# Mutating a minibinder against a Pseudomonas DUF2586 protein

The binder covered a broad surface of a Pseudomonas DUF2586 family protein, where hydrophobic side chains from helices and short strands lay among loops and charged residues. All structures and changes in binding described here came from prediction, not from experiment.

Target sequence: TEIERYFLFIGPAPKNIGKLIPLNTQSDLDVQLGIPDSDLKQQIAAARANGSSRWAAMAAPIAPDGSWQDALSSAQREGVSVEAVVIARPAADATELQAMHTAAVELGNRYGRRVFVMAAAPGLTDAQDWSTYLEAARMLVADIAAPRVLCVPQLHRHNLGVLAGRLASAEVSIADSPMRVASGAVVGLGETPRDKDGVPLDMAVLAELDKARYS

Starting minibinder, 93 residues: GRKEEEERYEETLRIIFKILFGGFDIDEEEYQKLADEFVEDFVEKGPSSAKDIYEYLLSFAKENGFINEENEEEFKQLMELFAFQMALKFKLR

The predicted pose of the binder on its target:
Amino acid sequence: TEIERYFLFIGPAPKNIGKLIPLNTQSDLDVQLGIPDSDLKQQIAAARANGSSRWAAMAAPIAPDGSWQDALSSAQREGVSVEAVVIARPAADATELQAMHTAAVELGNRYGRRVFVMAAAPGLTDAQDWSTYLEAARMLVADIAAPRVLCVPQLHRHNLGVLAGRLASAEVSIADSPMRVASGAVVGLGETPRDKDGVPLDMAVLAELDKARYS
Amino acid sequence: GRKEEEERYEETLRIIFKILFGGFDIDEEEYQKLADEFVEDFVEKGPSSAKDIYEYLLSFAKENGFINEENEEEFKQLMELFAFQMALKFKLR
Repeated sequence: TEIERYFLFIGPAPKNIGKLIPLNTQSDLDVQLGIPDSDLKQQIAAARANGSSRWAAMAAPIAPDGSWQDALSSAQREGVSVEAVVIARPAADATELQAMHTAAVELGNRYGRRVFVMAAAPGLTDAQDWSTYLEAARMLVADIAAPRVLCVPQLHRHNLGVLAGRLASAEVSIADSPMRVASGAVVGLGETPRDKDGVPLDMAVLAELDKARYS
Repeated sequence: GRKEEEERYEETLRIIFKILFGGFDIDEEEYQKLADEFVEDFVEKGPSSAKDIYEYLLSFAKENGFINEENEEEFKQLMELFAFQMALKFKLR
């Protein structure tokens, strides 16, 4: 039985590359991860904002082109027990998503319990309307089986971290979460995403996804 | 085989329930009861399109008192995001 389990956040940040940094609600993220914005810092900040008063995580900064696989291996060598892996750099392609699934399976076998990877997938680029984006999203996940990967398109501001924080919050006891007043609050999703033509994510876009699913 | 696929599907639904509703002030026994009801009902109704999933999530949240005037717009945004992600996730199964 695992005594202490971490949400392990791996991603680019300018400071402490190659180190493992325990974080909590009182940590100074600029001091620990660097003053410049970075994928890692932004997703961790979002997770903390959506976590409980007992929120904690393990951070593993990497170089912009660094290997999340190497960072995960380092955490394993240091004996970090992992509840979930959160990879802040958007996955490049289906092969990378498959590798994340393989890593989750290997961790699960080691721990004797299921482990998930929460992966970022690209959001809209400035060049994409919804139709183009939806096709790219479908192609990213086509023809692979990665059930241990929760793939999170970055359609809202830092929504990978938001989801990770909420999931970590759900793992704490009820006595730790006096959320009645602000029950279920979602912090920091930002504005509704819009495509290059200004069209918002809405029910019409969801219906377009459904049509393309059956074509 | 098929039993393993059903267990993974239900496990995914429990993760979604945790993300959507785990931040509410619900005791452990009530939480597990609601989570079980969510999983059972979702499996029975079987919404698979993004639109149907969104409508299901919204209905469940309203029927169980998770939506109020203070959180309605933000919670709808989260449910739209999840309907999109679930529709894509089913291709990863």

The binder's first helix lay against target F116, L163 and L167, its third met target M203, L206 and D210, and its fourth ran across target P153 and its neighbors. Each design was made from the best so far, called the working design.

## Design 1: I19->Y/F82->H

Predicted affinity decreased sharply with I19->Y/F82->H, and the starting design was kept. Binder I19 in helix 1 had rested on target L163 and L167, and binder F82 in helix 4 had shared L163. The variant could not be placed reliably, so its contacts were unknown. A bulkier tyrosine and a polar histidine may have suited this leucine patch poorly, though either could have been responsible.

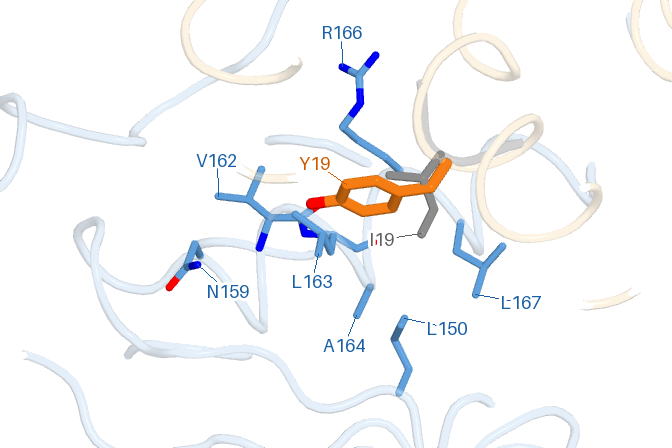
I19->Y laid onto the earlier pose near target L163, R166 and L167, with the old side chain gray, the new one orange and target residues blue. The close-ups each come from a single predicted structure, whose polar contacts are dashed; the discussion ignores those that don't recur across predictions.

## Design 2: G1->S/R8->D

G1->S/R8->D produced a large increase in predicted affinity and became the working design. Binder position 1 had no lasting contact before or after. In helix 1, R8 had touched target P147, whereas D8 also formed salt bridges with target R114 and R148. Binder E7 replaced E11 as another partner of R114. Reversing a positive charge beside two arginines was the likeliest source of the gain.

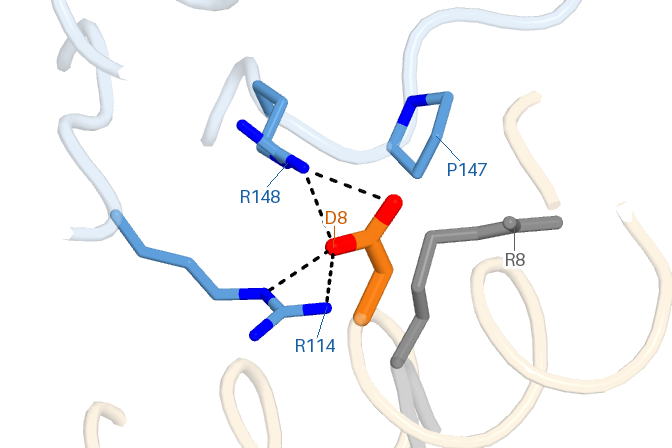
R8->D beside target R114, P147 and R148.

## Design 3: Y31->F/E80->L

With Y31->F/E80->L, predicted affinity increased, and both mutations were carried forward. In binder helix 2, Y31 had leaned on target I174, while F31 only grazed target R180. In helix 4, E80 had skimmed target L201, D202 and M203, but L80 settled against L201, D202 and L206. Leucine plausibly helped by covering nonpolar surface and removing an acid near D202, although it was not tested alone.

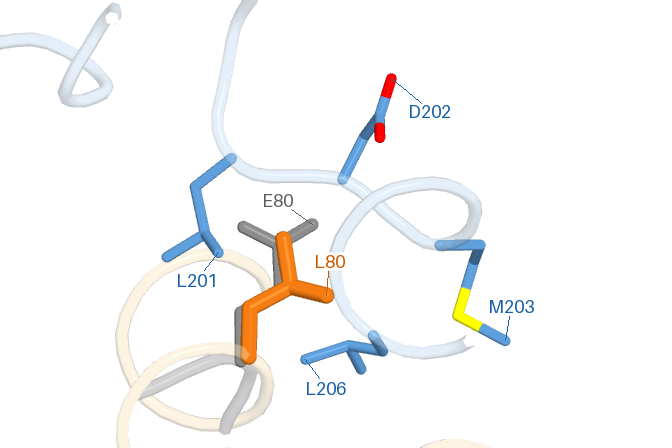
E80->L with target L201, D202, M203 and L206.

## Design 4: S49->T/F75->M

S49->T/F75->M left predicted affinity about the same and was set aside. On the binder loop before helix 3, T49 met target D210 more fully than serine had. In helix 4, M75 lost the faint contacts of F75 with target R166, G184 and V186. New backbone hydrogen bonds from binder G22 and I26 brought no evident benefit.

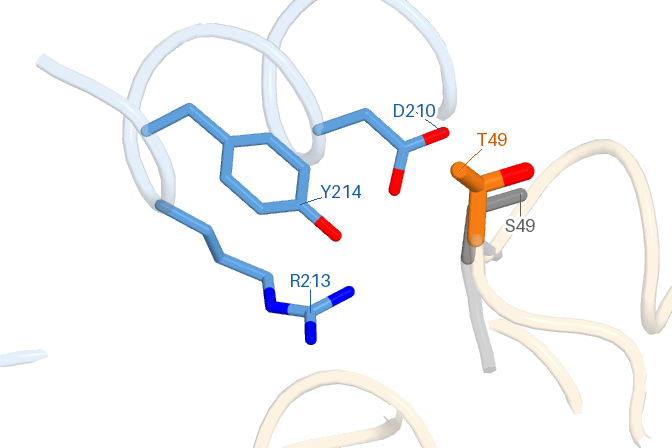
S49->T near target D210, R213 and Y214.

## Design 5: D8->Y/E55->D

Predicted affinity decreased after D8->Y/E55->D, so the working design stood. Binder Y8 lay against target R114, P147 and R148 but could not replace the aspartate's salt bridges. Binder E4 also lost its bridge to R148, although E11 regained one to R114. Position 55 in helix 3 only brushed target M203 either way, which pointed to the lost charge at position 8.

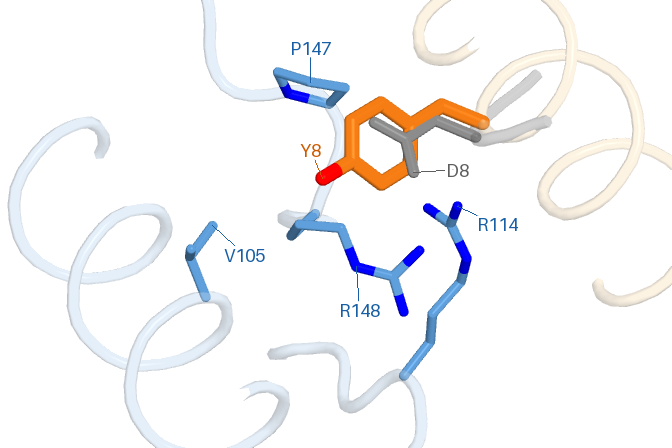
D8->Y among target V105, R114, P147 and R148.

## Design 6: E28->R/Q32->N

The helix 2 mutations E28->R/Q32->N made no clear difference to predicted affinity and were dropped. Binder E28 had formed a salt bridge with target R180, while R28 scarcely reached target S173. Position 32 stayed off the interface. That bridge seemed dispensable, perhaps because water competed for its charges.

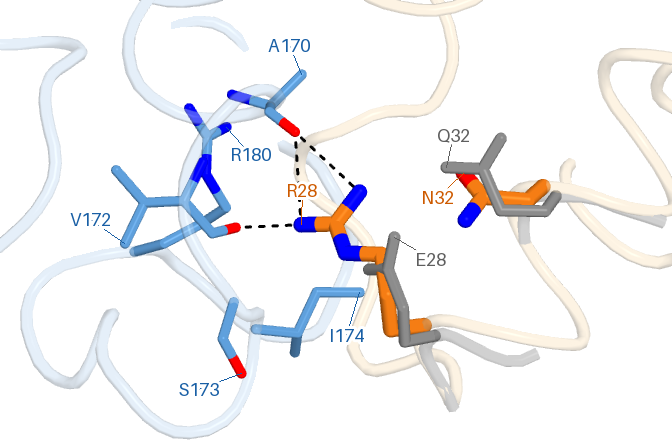
E28->R/Q32->N with target S173, I174 and R180.

## Design 7: E11->S/F31->L

Predicted affinity held steady with E11->S/F31->L, and neither mutation was retained. In helix 1, S11 stayed against target F116 and hydrogen-bonded to target R114, possibly making up for the glutamate's contact there. Binder L31 gave up only a marginal touch on target R180.

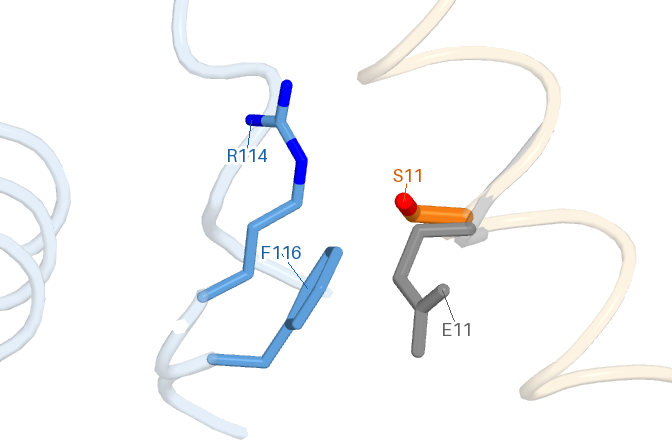
E11->S next to target R114 and F116.

## Design 8: G23->P/Q85->I

An increase in predicted affinity followed G23->P/Q85->I, making this the working design. In the loop after helix 1, P23 traded glycine's backbone hydrogen bond with target G184 for contact with target R166. In helix 4, I85 occupied the same place as glutamine, against target V152 and P153. Proline may have stiffened the loop, and isoleucine may have better matched its nonpolar neighbors, but their contributions could not be separated.

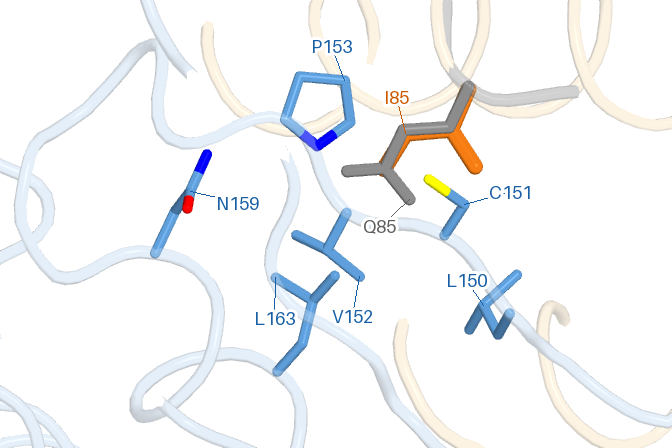
Q85->I surrounded by target L150, V152, P153 and L163.

## Design 9: I15->L/E28->L

I15->L/E28->L had little effect on predicted affinity and was not adopted. In helix 1, L15 kept isoleucine's contacts with target F116 and L167 and added target L150. Binder L28 lay on target I174, as E28 did in the working design. Both sites apparently accepted leucine without gaining from it.

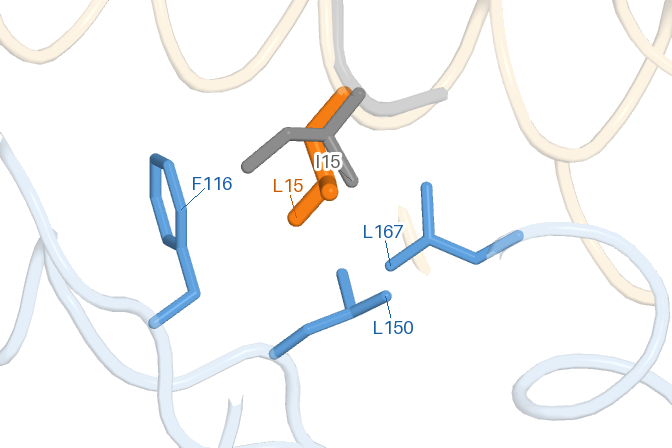
I15->L against target F116, L150 and L167.

## Design 10: E10->R/L92->P

After E10->R/L92->P, predicted affinity was essentially unchanged, and the working design remained. Neither residue at position 10 in helix 1 engaged the target. Near the binder's C terminus, L92 had made a backbone hydrogen bond to target R213, whereas P92 rested on R213 and Y214. Binder F90 picked up a backbone bond to R213, suggesting an even exchange.

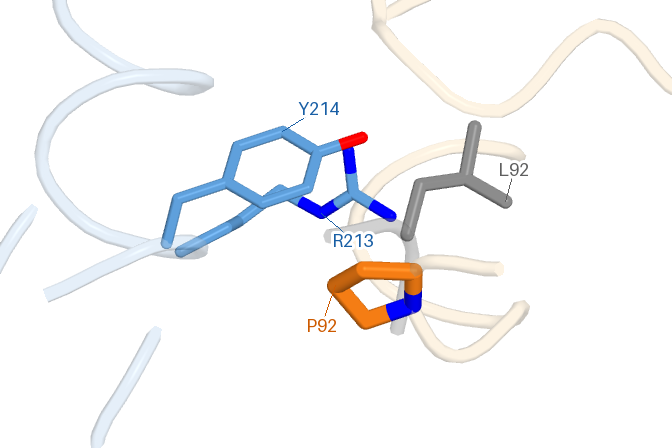
L92->P beside target R213 and Y214.

## Design 11: M86->L/L92->P

M86->L/L92->P gave similar predicted affinity to the working design and went no further. Position 86 in helix 4 made no persistent contact as either residue. Binder P92 again met target R213 and Y214, with F90 supplying the backbone bond, supporting the idea of a tolerant tail.

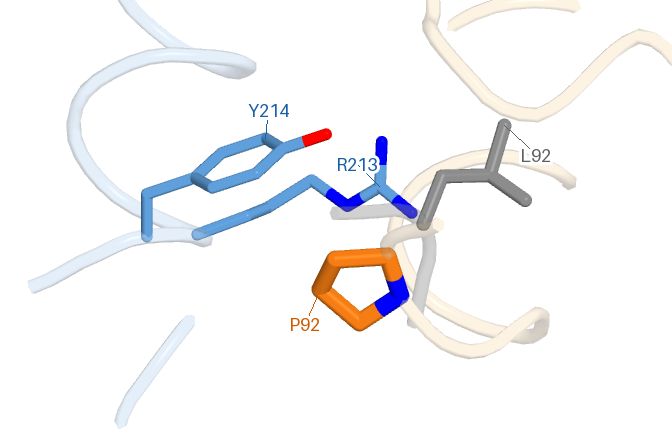
L92->P with target R213 and Y214.

## Design 12: E28->R/S49->T

No real shift in predicted affinity came from E28->R/S49->T, which was discarded. Binder R28 exchanged glutamate's contact with target I174 for glancing ones along I174, A175 and D176. Binder T49 sat against target D210 just as serine had, so its extra methyl group seemed to offer little.

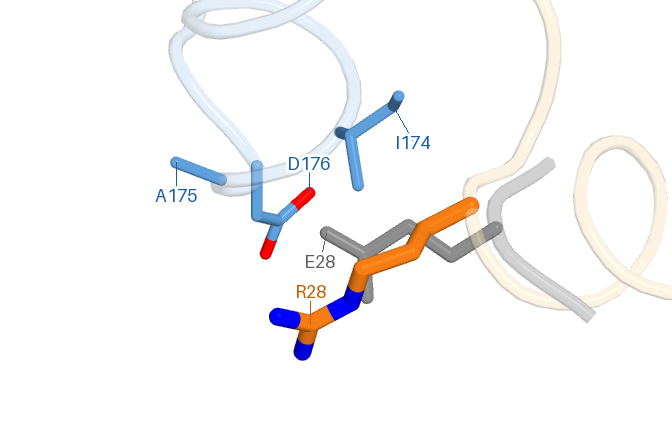
E28->R near target I174, A175 and D176.

## Design 13: Q32->F/S48->V

Predicted affinity stayed level with Q32->F/S48->V, and the pair was not kept. Binder F32 just reached target I174, which glutamine had not. Loop position 48 hydrogen-bonded to target R213 through its backbone before and after, which probably explained its tolerance of valine.

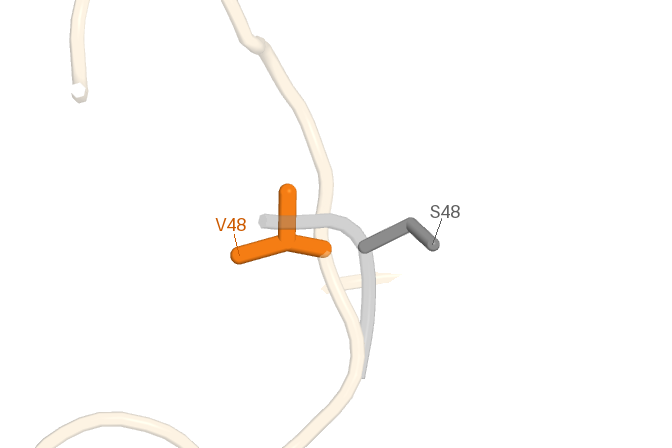
S48->V, with no target residue close enough to be drawn.

## Design 14: P23->E/F84->K

P23->E/F84->K decreased predicted affinity and was rejected. In helix 4, F84 had nestled among target Y133, L134, P153, L155, L206 and L209. K84 retained only L134 of these and reached target L201 and V205. Binder E23 kept proline's contact with target R166, adding a salt bridge to it and a hydrogen bond to target S169. Replacing an aromatic ring with a charge in a hydrophobic pocket probably outweighed those additions, though losing proline may also have mattered.

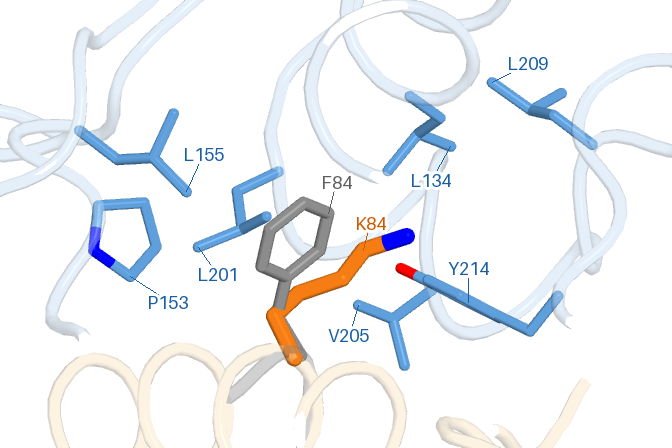
F84->K among target L134, P153, L155, L201, V205 and L209.

## Design 15: S49->T/A87->G

With S49->T/A87->G, predicted affinity hardly moved, and the working design was retained. Binder T49 preserved the contact with target D210. In helix 4, A87 had lightly touched target L209 and R213, while G87 made a backbone hydrogen bond to R213. Glycine's weaker preference for helices may have offset that bond.

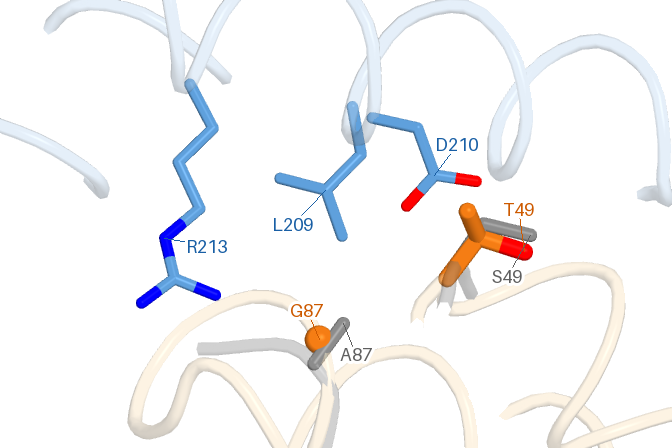
S49->T/A87->G near target L209, D210 and R213.

## The final design

Design 8 was the best overall, carrying G1->S/R8->D/G23->P/Y31->F/E80->L/Q85->I. Its interface was modelled with confidence, and its predicted affinity was far above that of the start.

Final sequence: SRKEEEEDYEETLRIIFKILFGPFDIDEEEFQKLADEFVEDFVEKGPSSAKDIYEYLLSFAKENGFINEENEEEFKQLMLLFAFIMALKFKLR

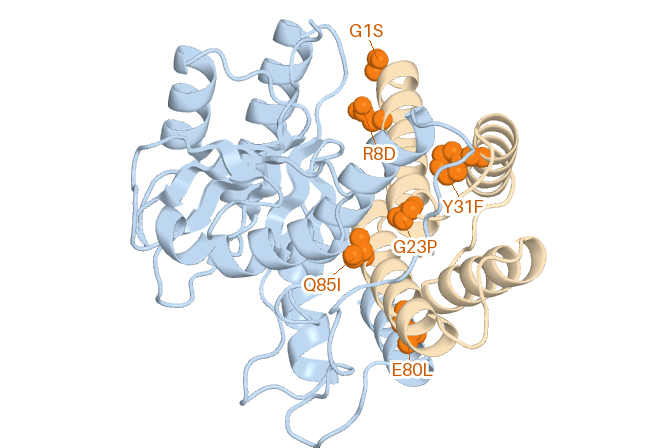
The final complex, with the target pale blue, the binder pale orange and side chains that differ from the start as orange spheres.

## What this target wants from a binder

The predictions favored an acid at binder position 8, facing target R114 and R148, and nonpolar side chains along helix 4: leucine at 80 against target L201 and L206, phenylalanine at 84 in the pocket around target L134 and L155, and isoleucine at 85 on target V152 and P153. They also favored keeping binder I19 and F82 on target L163, and proline at 23 beside target R166. Because mutations came in pairs, each preference remained an inference.

The predictions argued against arginine or tyrosine at binder position 8, lysine at 84, and more polar rings at 19 and 82 together. Changes at peripheral positions such as 28, 32, 48, 49 and 92 made little difference to predicted affinity, even when they added contacts. Matching the arginine pair with negative charge and the hydrophobic patches with nonpolar side chains appeared to matter more.